User: The target is ferrous iron transport protein A from a Saprospiraceae bacterium: MLYPKGKFLILGFKDPFLAARLIALGIYPGKELEIKRKALLGGAFYVEVDCCRFALREDELFGLELKQIPDAGAIV
The starting binder is an antibody Fv: VH: QVQLQQPGAELVKPGASVKLSCKASGYTFTKYWMHWVKQRPGRGLEWIGRIGARGSLIAYNEKFKSKATLTVDKPSSTAYMALSSLTSADSAVYYCAREHPIIDSLMEYWGQGTTLTVSS VL: QAVVTQESALTTSPGETVTLTCRSSTGAALRYQSFNWVQEKPDHLFTGLIGGDTNRAPGVPARFSGSLIGDKAALTITGGQTEDEAIYFCALVYNGLNVFGGGTKLTVL

Structure prediction before any mutation:
């Protein structure tokens, strides 16, 4: 499965029931999120928000409304 | 090879209900969200709604809230859309489309569509 | 509800660059919304091209690019080809919702 690397603006939550945990971690609309890599065995993505790194489950990352920020981490 | 299989056609009478199917293959069904889209000739595309592949996390276009019901059957990797109280305005081609895992609402892969005809 | 407006038709020639545009009635709040682009070819063959204003889907030819120009989203085909003759829809994505434009019929002569 291909995924775009780089920085994203968090626009919102697709799932309001996931929102409480993510907000508690500092992951919420208006923040920038950078996808660093996918875990080798799958099931998680390593991301960075406000210089803190997190391992998000796939359903947590996919539950964010994301807009890619141009020039961050170049995507072809 | 991602595939979304939809029946080609359905013919129904006004006032009836129909349940349209979208069988997914070539990927892990439970990891991707599914959209449903309506197309009438000369009227473009209308987004109906989306459903998380685990059967929850459902959002509808307000225009379709009382018309459409989205469900999934995880064991068969099949998404369903039920349409109720059918009228001639519901005659259209209906597509399912799988969302990209990261880019919001990017409908990467589409079914071929089911042509629904509502006729007396 | 938002209304998304596209050119109804455009004509181009092989090798030319053409730009399709898409405007939302929600105005210039582009930071908190995005535009996606979908291609429809004959026999109901739909393919997602561009998401999040600028991101090409895997396998989409590099001649397709997405951008924002003023208050409009743009799909640019650089060096268009005859197989690019299709209907192109944009979709506004905001607040978990999607609104399609009316589609642009691109003719390549």
């Amino acid at each position: 499965m291909l995924y775009p690397k780089g920085k994203f603006l968090i626009l919102g939550f697709k799932d309001p029931f996931l929102a409480a945990r993510l907000i508690a971690l500092g992951i919420y609309p208006g923040k920038e999120l950078e996808i660093k890599r996918k875990a080798l065995l799958g099931g998680a993505f390593y991301v960075e928000v406000d210089c803190c790194r997190f391992a998000l489950r796939e359903d947590e990352l996919f539950g964010l409304e994301l807009k890619q920020i141009p020039d961050a981490g170049a995507i072809v | 090879q991602v595939q979304l299989q939809q029946p080609g056609a359905e013919l129904v009478k006004p006032g009836a209900s129909v349940k349209l199917s979208c069988k997914a293959s070539g990927y892990t069904f439970t990891k991707y969200w599914m959209h449903w889209v309506k197309q009438r000739p000369g009227r473009g595309l209308e987004w109906i709604g989306r459903i998380g592949a685990r059967g929850s996390l459902i959002a509808y276009n307000e225009k379709f809230k009382s018309k459409a019901t989205l469900t999934v059957d995880k064991p068969s990797s099949t998404a369903y859309m039920a349409l109720s109280s059918l009228t001639s305005a519901d005659s259209a081609v209906y597509y399912c489309a799988r969302e990209h895992p990261i880019i919001d609402s990017l409908m990467e892969y589409w079914g071929q569509g089911t042509t629904l005809t509502v006729s007396s | 509800q938002a209304v998304v407006t596209q050119e109804s038709a455009l004509t181009t020639s092989p090798g030319e660059t053409v730009t399709l545009t898409c405007r939302s009635s929600t105005g210039a709040a582009l930071r908190y919304q995005s535009f996606n682009w979908v291609q429809e070819k004959p026999d109901h063959l739909f393919t997602g091209l561009i998401g999040g204003d600028t991101n090409r889907a895997p396998g989409v030819p590099a001649r397709f690019s997405g951008s924002l120009i003023g208050d409009k989203a743009a799909l640019t085909i650089t060096g268009g080809q005859t197989e690019d003759e299709a209907i192109y829809f944009c979709a506004l994505v905001y607040n978990g919702l999607n609104v399609f434009g009316g589609g642009t019929k691109l003719t390549v002569l």
Where do they meet?

Model: The site combines hydrophobic target residues, including Pro4, Phe8, Leu9 and Phe62, with charged ones such as Lys14, Glu58, Glu65 and Lys67. Antibody residues are marked heavy or light, and all others are the target's. Numbering runs sequentially along each chain, without an antibody scheme. All structures and binding outcomes here are predicted rather than measured.

User: What does alanine in place of heavy Asp104 do in the first trial?

Model: This CDR-H3 aspartate lies against Glu65, negative charge beside negative charge. The variant is expected to be a stronger binder and becomes the current lead. Alanine still touches Glu65, and its backbone hydrogen-bonds to that of Leu66. Glu65 loses a hydrogen bond with light Gly96 but gains a salt bridge with heavy Arg50. Removing the acid probably lets the loop settle closer, although heavy Glu99 now sits near Glu65.

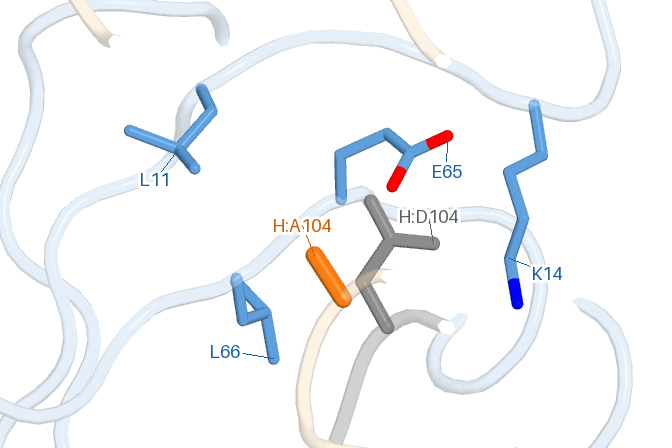
Alanine (orange) in place of heavy Asp104 (gray), with target Leu11, Lys14, Glu65 and Leu66 in blue. These views use one predicted model apiece and draw its polar contacts as dashes; a bond that most other predictions lack is treated as absent in the text.

User: What about phenylalanine in place of heavy Trp33?

Model: The tryptophan, in CDR-H1, rests on Lys14. A weaker binder is expected, so tryptophan stays. Phenylalanine touches Lys14 and Phe62, but the antibody shifts. Despite new contacts from CDR-H2, heavy Arg50 loses its bridge to Glu65, heavy Pro101 leaves Phe62 and heavy Ile102 leaves Phe8. The larger ring may support the orientation that seats CDR-H3.

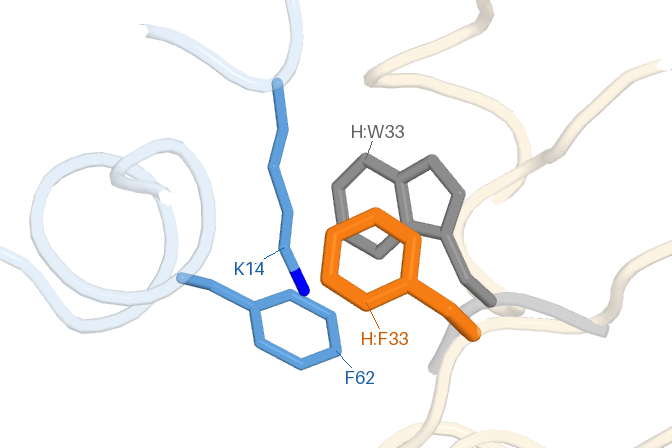
Phenylalanine in place of heavy Trp33, with target Lys14 and Phe62.

User: And threonine in place of light Asp53?

Model: This CDR-L2 aspartate forms a salt bridge with Lys67. The variant is expected to be a far weaker binder and is dropped. Threonine only grazes the lysine. Being neutral, it cannot replace the charge pairing, a loss that seems to outweigh the contacts light Arg31 gains with Leu9 and Gly30.

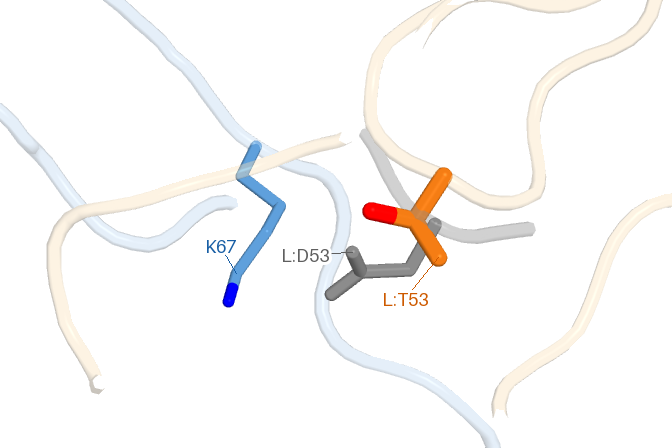
Threonine in place of light Asp53, with target Lys67.

User: How does isoleucine in place of light Asn55 fare?

Model: The asparagine, also in CDR-L2, lies along Gln68 and hydrogen-bonds to its backbone and side chain. The prediction is a weaker binder, so the current lead stands. Isoleucine still touches Gln68, but its hydrocarbon side chain cannot make those bonds. That probably costs more than is recovered elsewhere, including a new salt bridge from light Arg31 to Glu32.

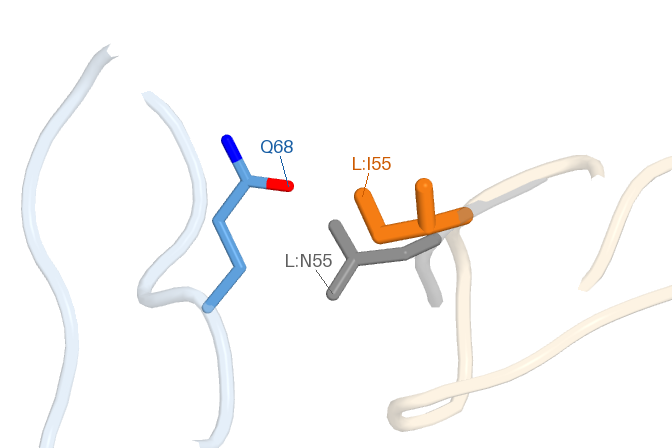
Isoleucine in place of light Asn55, with target Gln68.

User: What happens with alanine in place of light Pro58?

Model: This proline, at the end of the CDR-L2 region, has no lasting contact with the target. Predicted binding is about the same, and proline is retained. Alanine does not engage the target either, which likely explains the indifference.

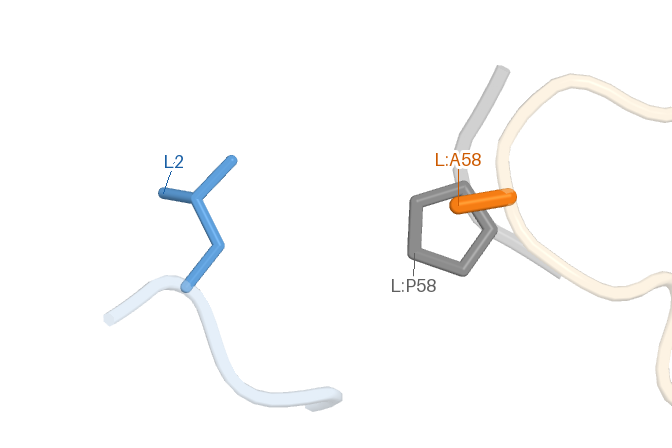
Alanine in place of light Pro58, with target Leu2.

User: What does aspartate in place of light Ser34 do?

Model: The serine, in CDR-L1, just brushes Leu11 and Lys67. This change is expected to give a much weaker binder and is discarded. No reliable arrangement of the complex emerges, so there are no new contacts to interpret. One possibility is that a carboxylate is poorly tolerated near hydrophobic Leu11 and acidic Glu65, despite the neighbouring lysine.

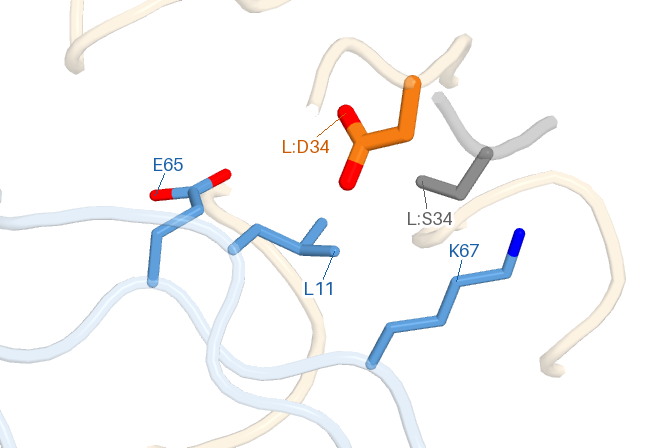
Aspartate in place of light Ser34, with target Leu11, Glu65 and Lys67.

User: And aspartate in place of light Pro58?

Model: The proline has no regular target partner to lose. The variant is expected to bind about as well as the current lead, which stays. Aspartate finds no partner either, so its charge is probably too far from the interface to matter.

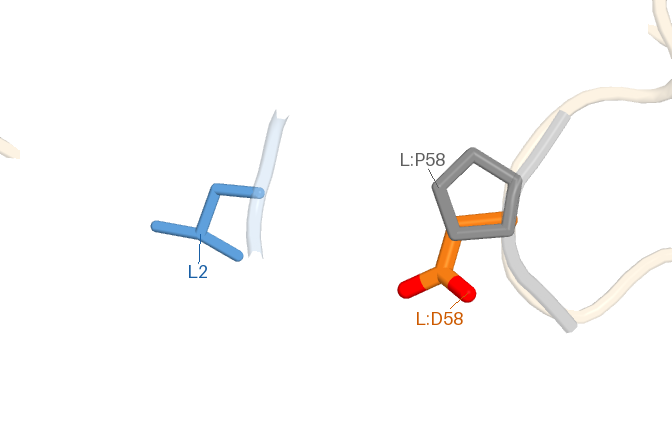
Aspartate in place of light Pro58, with target Leu2.

User: What about valine in place of light Thr54?

Model: This CDR-L2 threonine makes only glancing contact with Gln68. Expected binding is essentially unchanged, and the change is not kept. Valine has no consistent target contact, and light Asn55 loses its hydrogen bond to the Gln68 backbone. Since the two side chains are similar in shape, the threonine hydroxyl appears to contribute little.

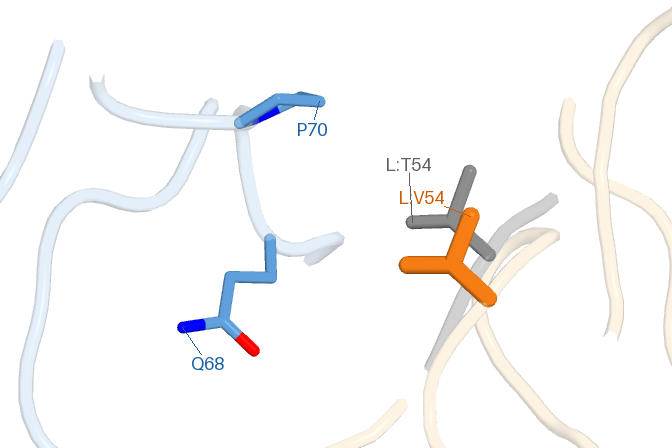
Valine in place of light Thr54, with target Gln68 and Pro70.

User: How does the trial of glutamate in place of light Ser34 go?

Model: It starts from the same serine skimming Leu11 and Lys67. A far weaker binder is expected, so serine remains. As with aspartate, the antibody cannot be placed on the target with confidence. A longer reach does not rescue the acid, which suggests that negative charge, added bulk or both are unwelcome here.

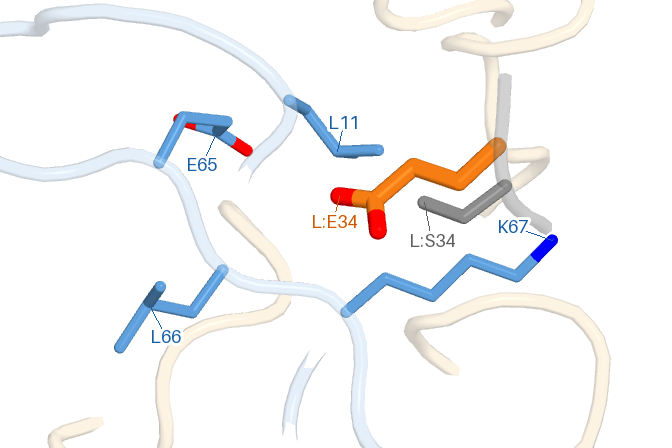
Glutamate in place of light Ser34, with target Leu11, Glu65, Leu66 and Lys67.

User: What comes of proline in place of light Arg56?

Model: The arginine, in CDR-L2, scarcely reaches Ile75. Predicted binding stays about level, and arginine is kept. Proline makes no persistent target contact, while heavy Ile103 comes away from Phe8 and light Asn55 from the Gln68 backbone. The position looks peripheral, though the contacts do not explain why those losses cost so little.

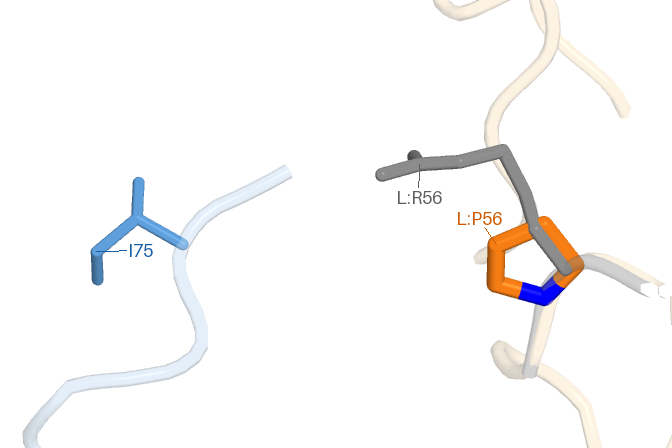
Proline in place of light Arg56, with target Ile75.

User: And arginine in place of heavy Leu57?

Model: This CDR-H2 leucine lies across Asp15, Pro16 and Phe17. The variant is expected to be a comparable binder, so the current lead holds. Arginine touches Asp15 and Phe17 and forms a salt bridge with the aspartate, but gives up Pro16. The bridge may only just repay the cost of ordering a flexible side chain and stripping water from the charges.

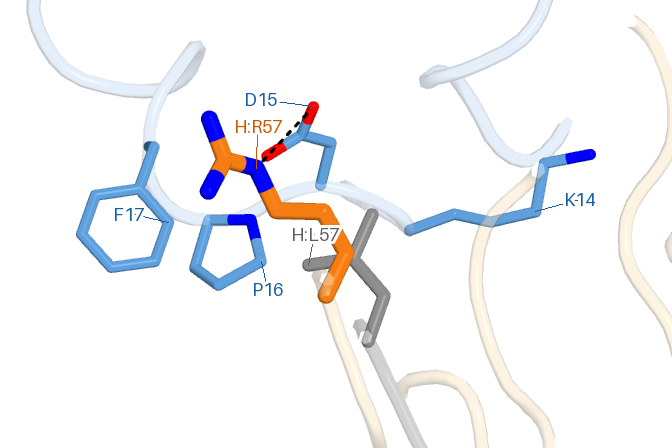
Arginine in place of heavy Leu57, with target Lys14, Asp15, Pro16 and Phe17.

User: What does methionine in place of heavy Ala104 do?

Model: The alanine touches Glu65 and pairs backbone to backbone with Leu66. Methionine is expected to make a weaker binder, so alanine carries on. The longer side chain reaches Leu11 as well as Glu65, but the Leu66 hydrogen bond disappears. Aspartate lacks that bond too, suggesting that a small residue is what lets the backbones meet.

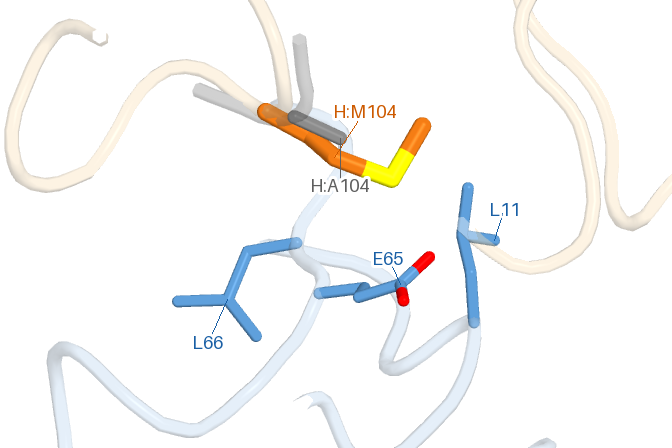
Methionine in place of heavy Ala104, with target Leu11, Glu65 and Leu66.

User: What about tryptophan in place of heavy Lys31?

Model: This CDR-H1 lysine has a salt bridge to Glu58. The expected result is a weaker binder, and the change is set aside. Tryptophan leans against Glu58, but a neutral ring is probably a poor substitute for a positive charge beside that acid.

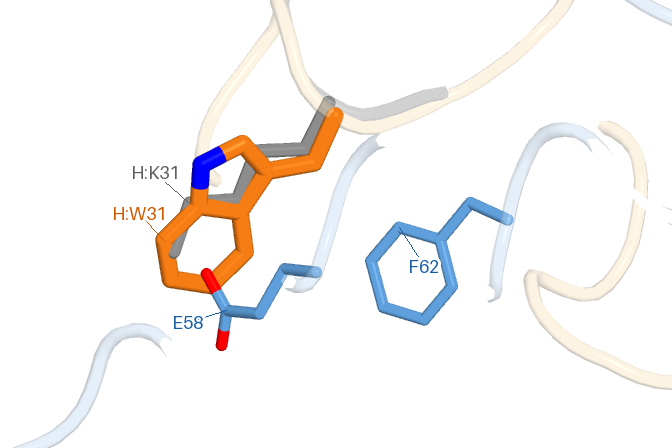
Tryptophan in place of heavy Lys31, with target Glu58 and Phe62.

User: And leucine in place of light Tyr32?

Model: The tyrosine, in CDR-L1, covers Leu9, Leu11 and Gly30. This variant is expected to be a stronger binder and takes over as the current lead. Leucine keeps both target leucines and touches Pro29 instead of Gly30. A compact aliphatic side chain may fit this hydrophobic patch better than a broad ring with a hydroxyl. Heavy Glu99 is also no longer close to Glu65, which could ease repulsion.

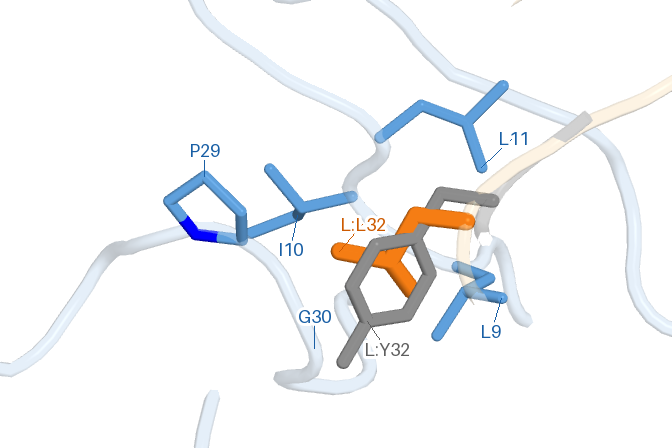
Leucine in place of light Tyr32, with target Leu9, Ile10, Leu11, Pro29 and Gly30.

User: How does serine in place of heavy Arg54 fare?

Model: In the current lead, this CDR-H2 arginine has no settled target partner. No real difference in binding is predicted, so arginine stays. Serine has no partner either, and the position seems to contribute little in this design.

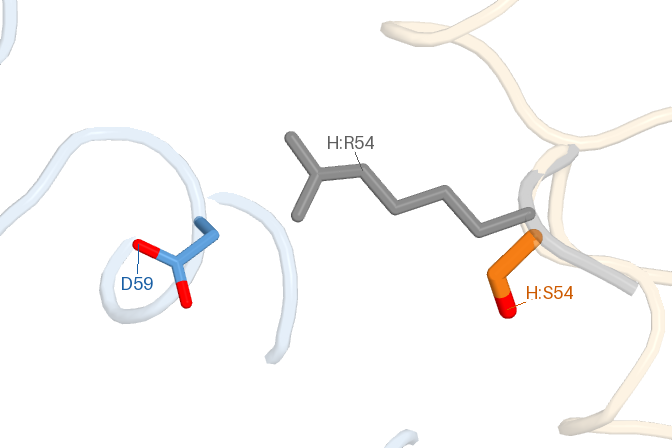
Serine in place of heavy Arg54, with target Asp59.

User: What happens with serine in place of heavy Leu57?

Model: The leucine still rests on Asp15, Pro16 and Phe17. A stronger binder is expected, and the change joins the current lead. Serine trades that packing for a hydrogen bond to the Lys14 backbone, and heavy Lys31 gains contact with Phe62. Since arginine brings no predicted gain in the earlier lead, a short polar group able to meet the backbone may suit this spot better than a long side chain.

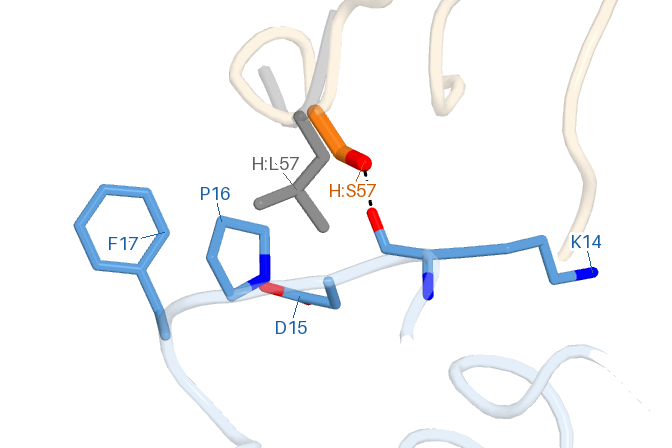
Serine in place of heavy Leu57, with target Lys14, Asp15, Pro16 and Phe17.

User: Which design is best overall?

Model: It carries alanine in place of heavy Asp104, leucine in place of light Tyr32 and serine in place of heavy Leu57: VH: QVQLQQPGAELVKPGASVKLSCKASGYTFTKYWMHWVKQRPGRGLEWIGRIGARGSSIAYNEKFKSKATLTVDKPSSTAYMALSSLTSADSAVYYCAREHPIIASLMEYWGQGTTLTVSS VL: QAVVTQESALTTSPGETVTLTCRSSTGAALRLQSFNWVQEKPDHLFTGLIGGDTNRAPGVPARFSGSLIGDKAALTITGGQTEDEAIYFCALVYNGLNVFGGGTKLTVL

It is expected to be a far stronger binder than the starting antibody, and its interface is modelled with confidence.

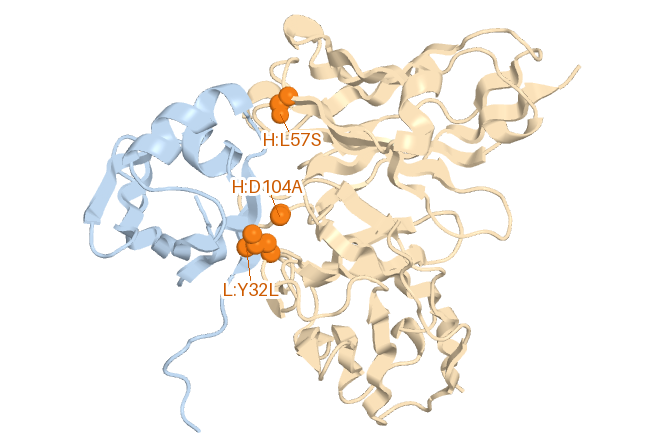
The whole final complex, with the target pale blue, the antibody pale orange and the side chains that differ from the start as orange spheres.

User: What does this target want from a binder?

Model: The predictions favor hydrophobic packing bordered by matched charges. In the final model, heavy Pro101, Ile102 and Ile103 together cover Pro4, Phe8, Leu61 and Phe62, though no trial tests them. Beside them, tryptophan is preferred to phenylalanine at heavy 33, and leucine to tyrosine at light 32, over Leu9 and Leu11.

For charge, they favor an acid at light 53 facing Lys67 and a base at heavy 31 facing Glu58. The final model also pairs heavy Arg50 with Glu65, heavy Glu99 with Lys14 and heavy Arg54 with Asp59, although that last arginine appears dispensable in the preceding lead. For hydrogen bonds, they favor a small neutral residue at heavy 104 so its backbone can meet Leu66, serine at heavy 57 for the Lys14 backbone, and asparagine at light 55 for Gln68.

The predictions weigh most heavily against an acid at light 34 and against losing the one at light 53. They also disfavor an acidic or long side chain at heavy 104, and hydrophobic replacements for the polar partners at heavy 31 and light 55. The changes tried at light 54, 56 and 58 make little predicted difference.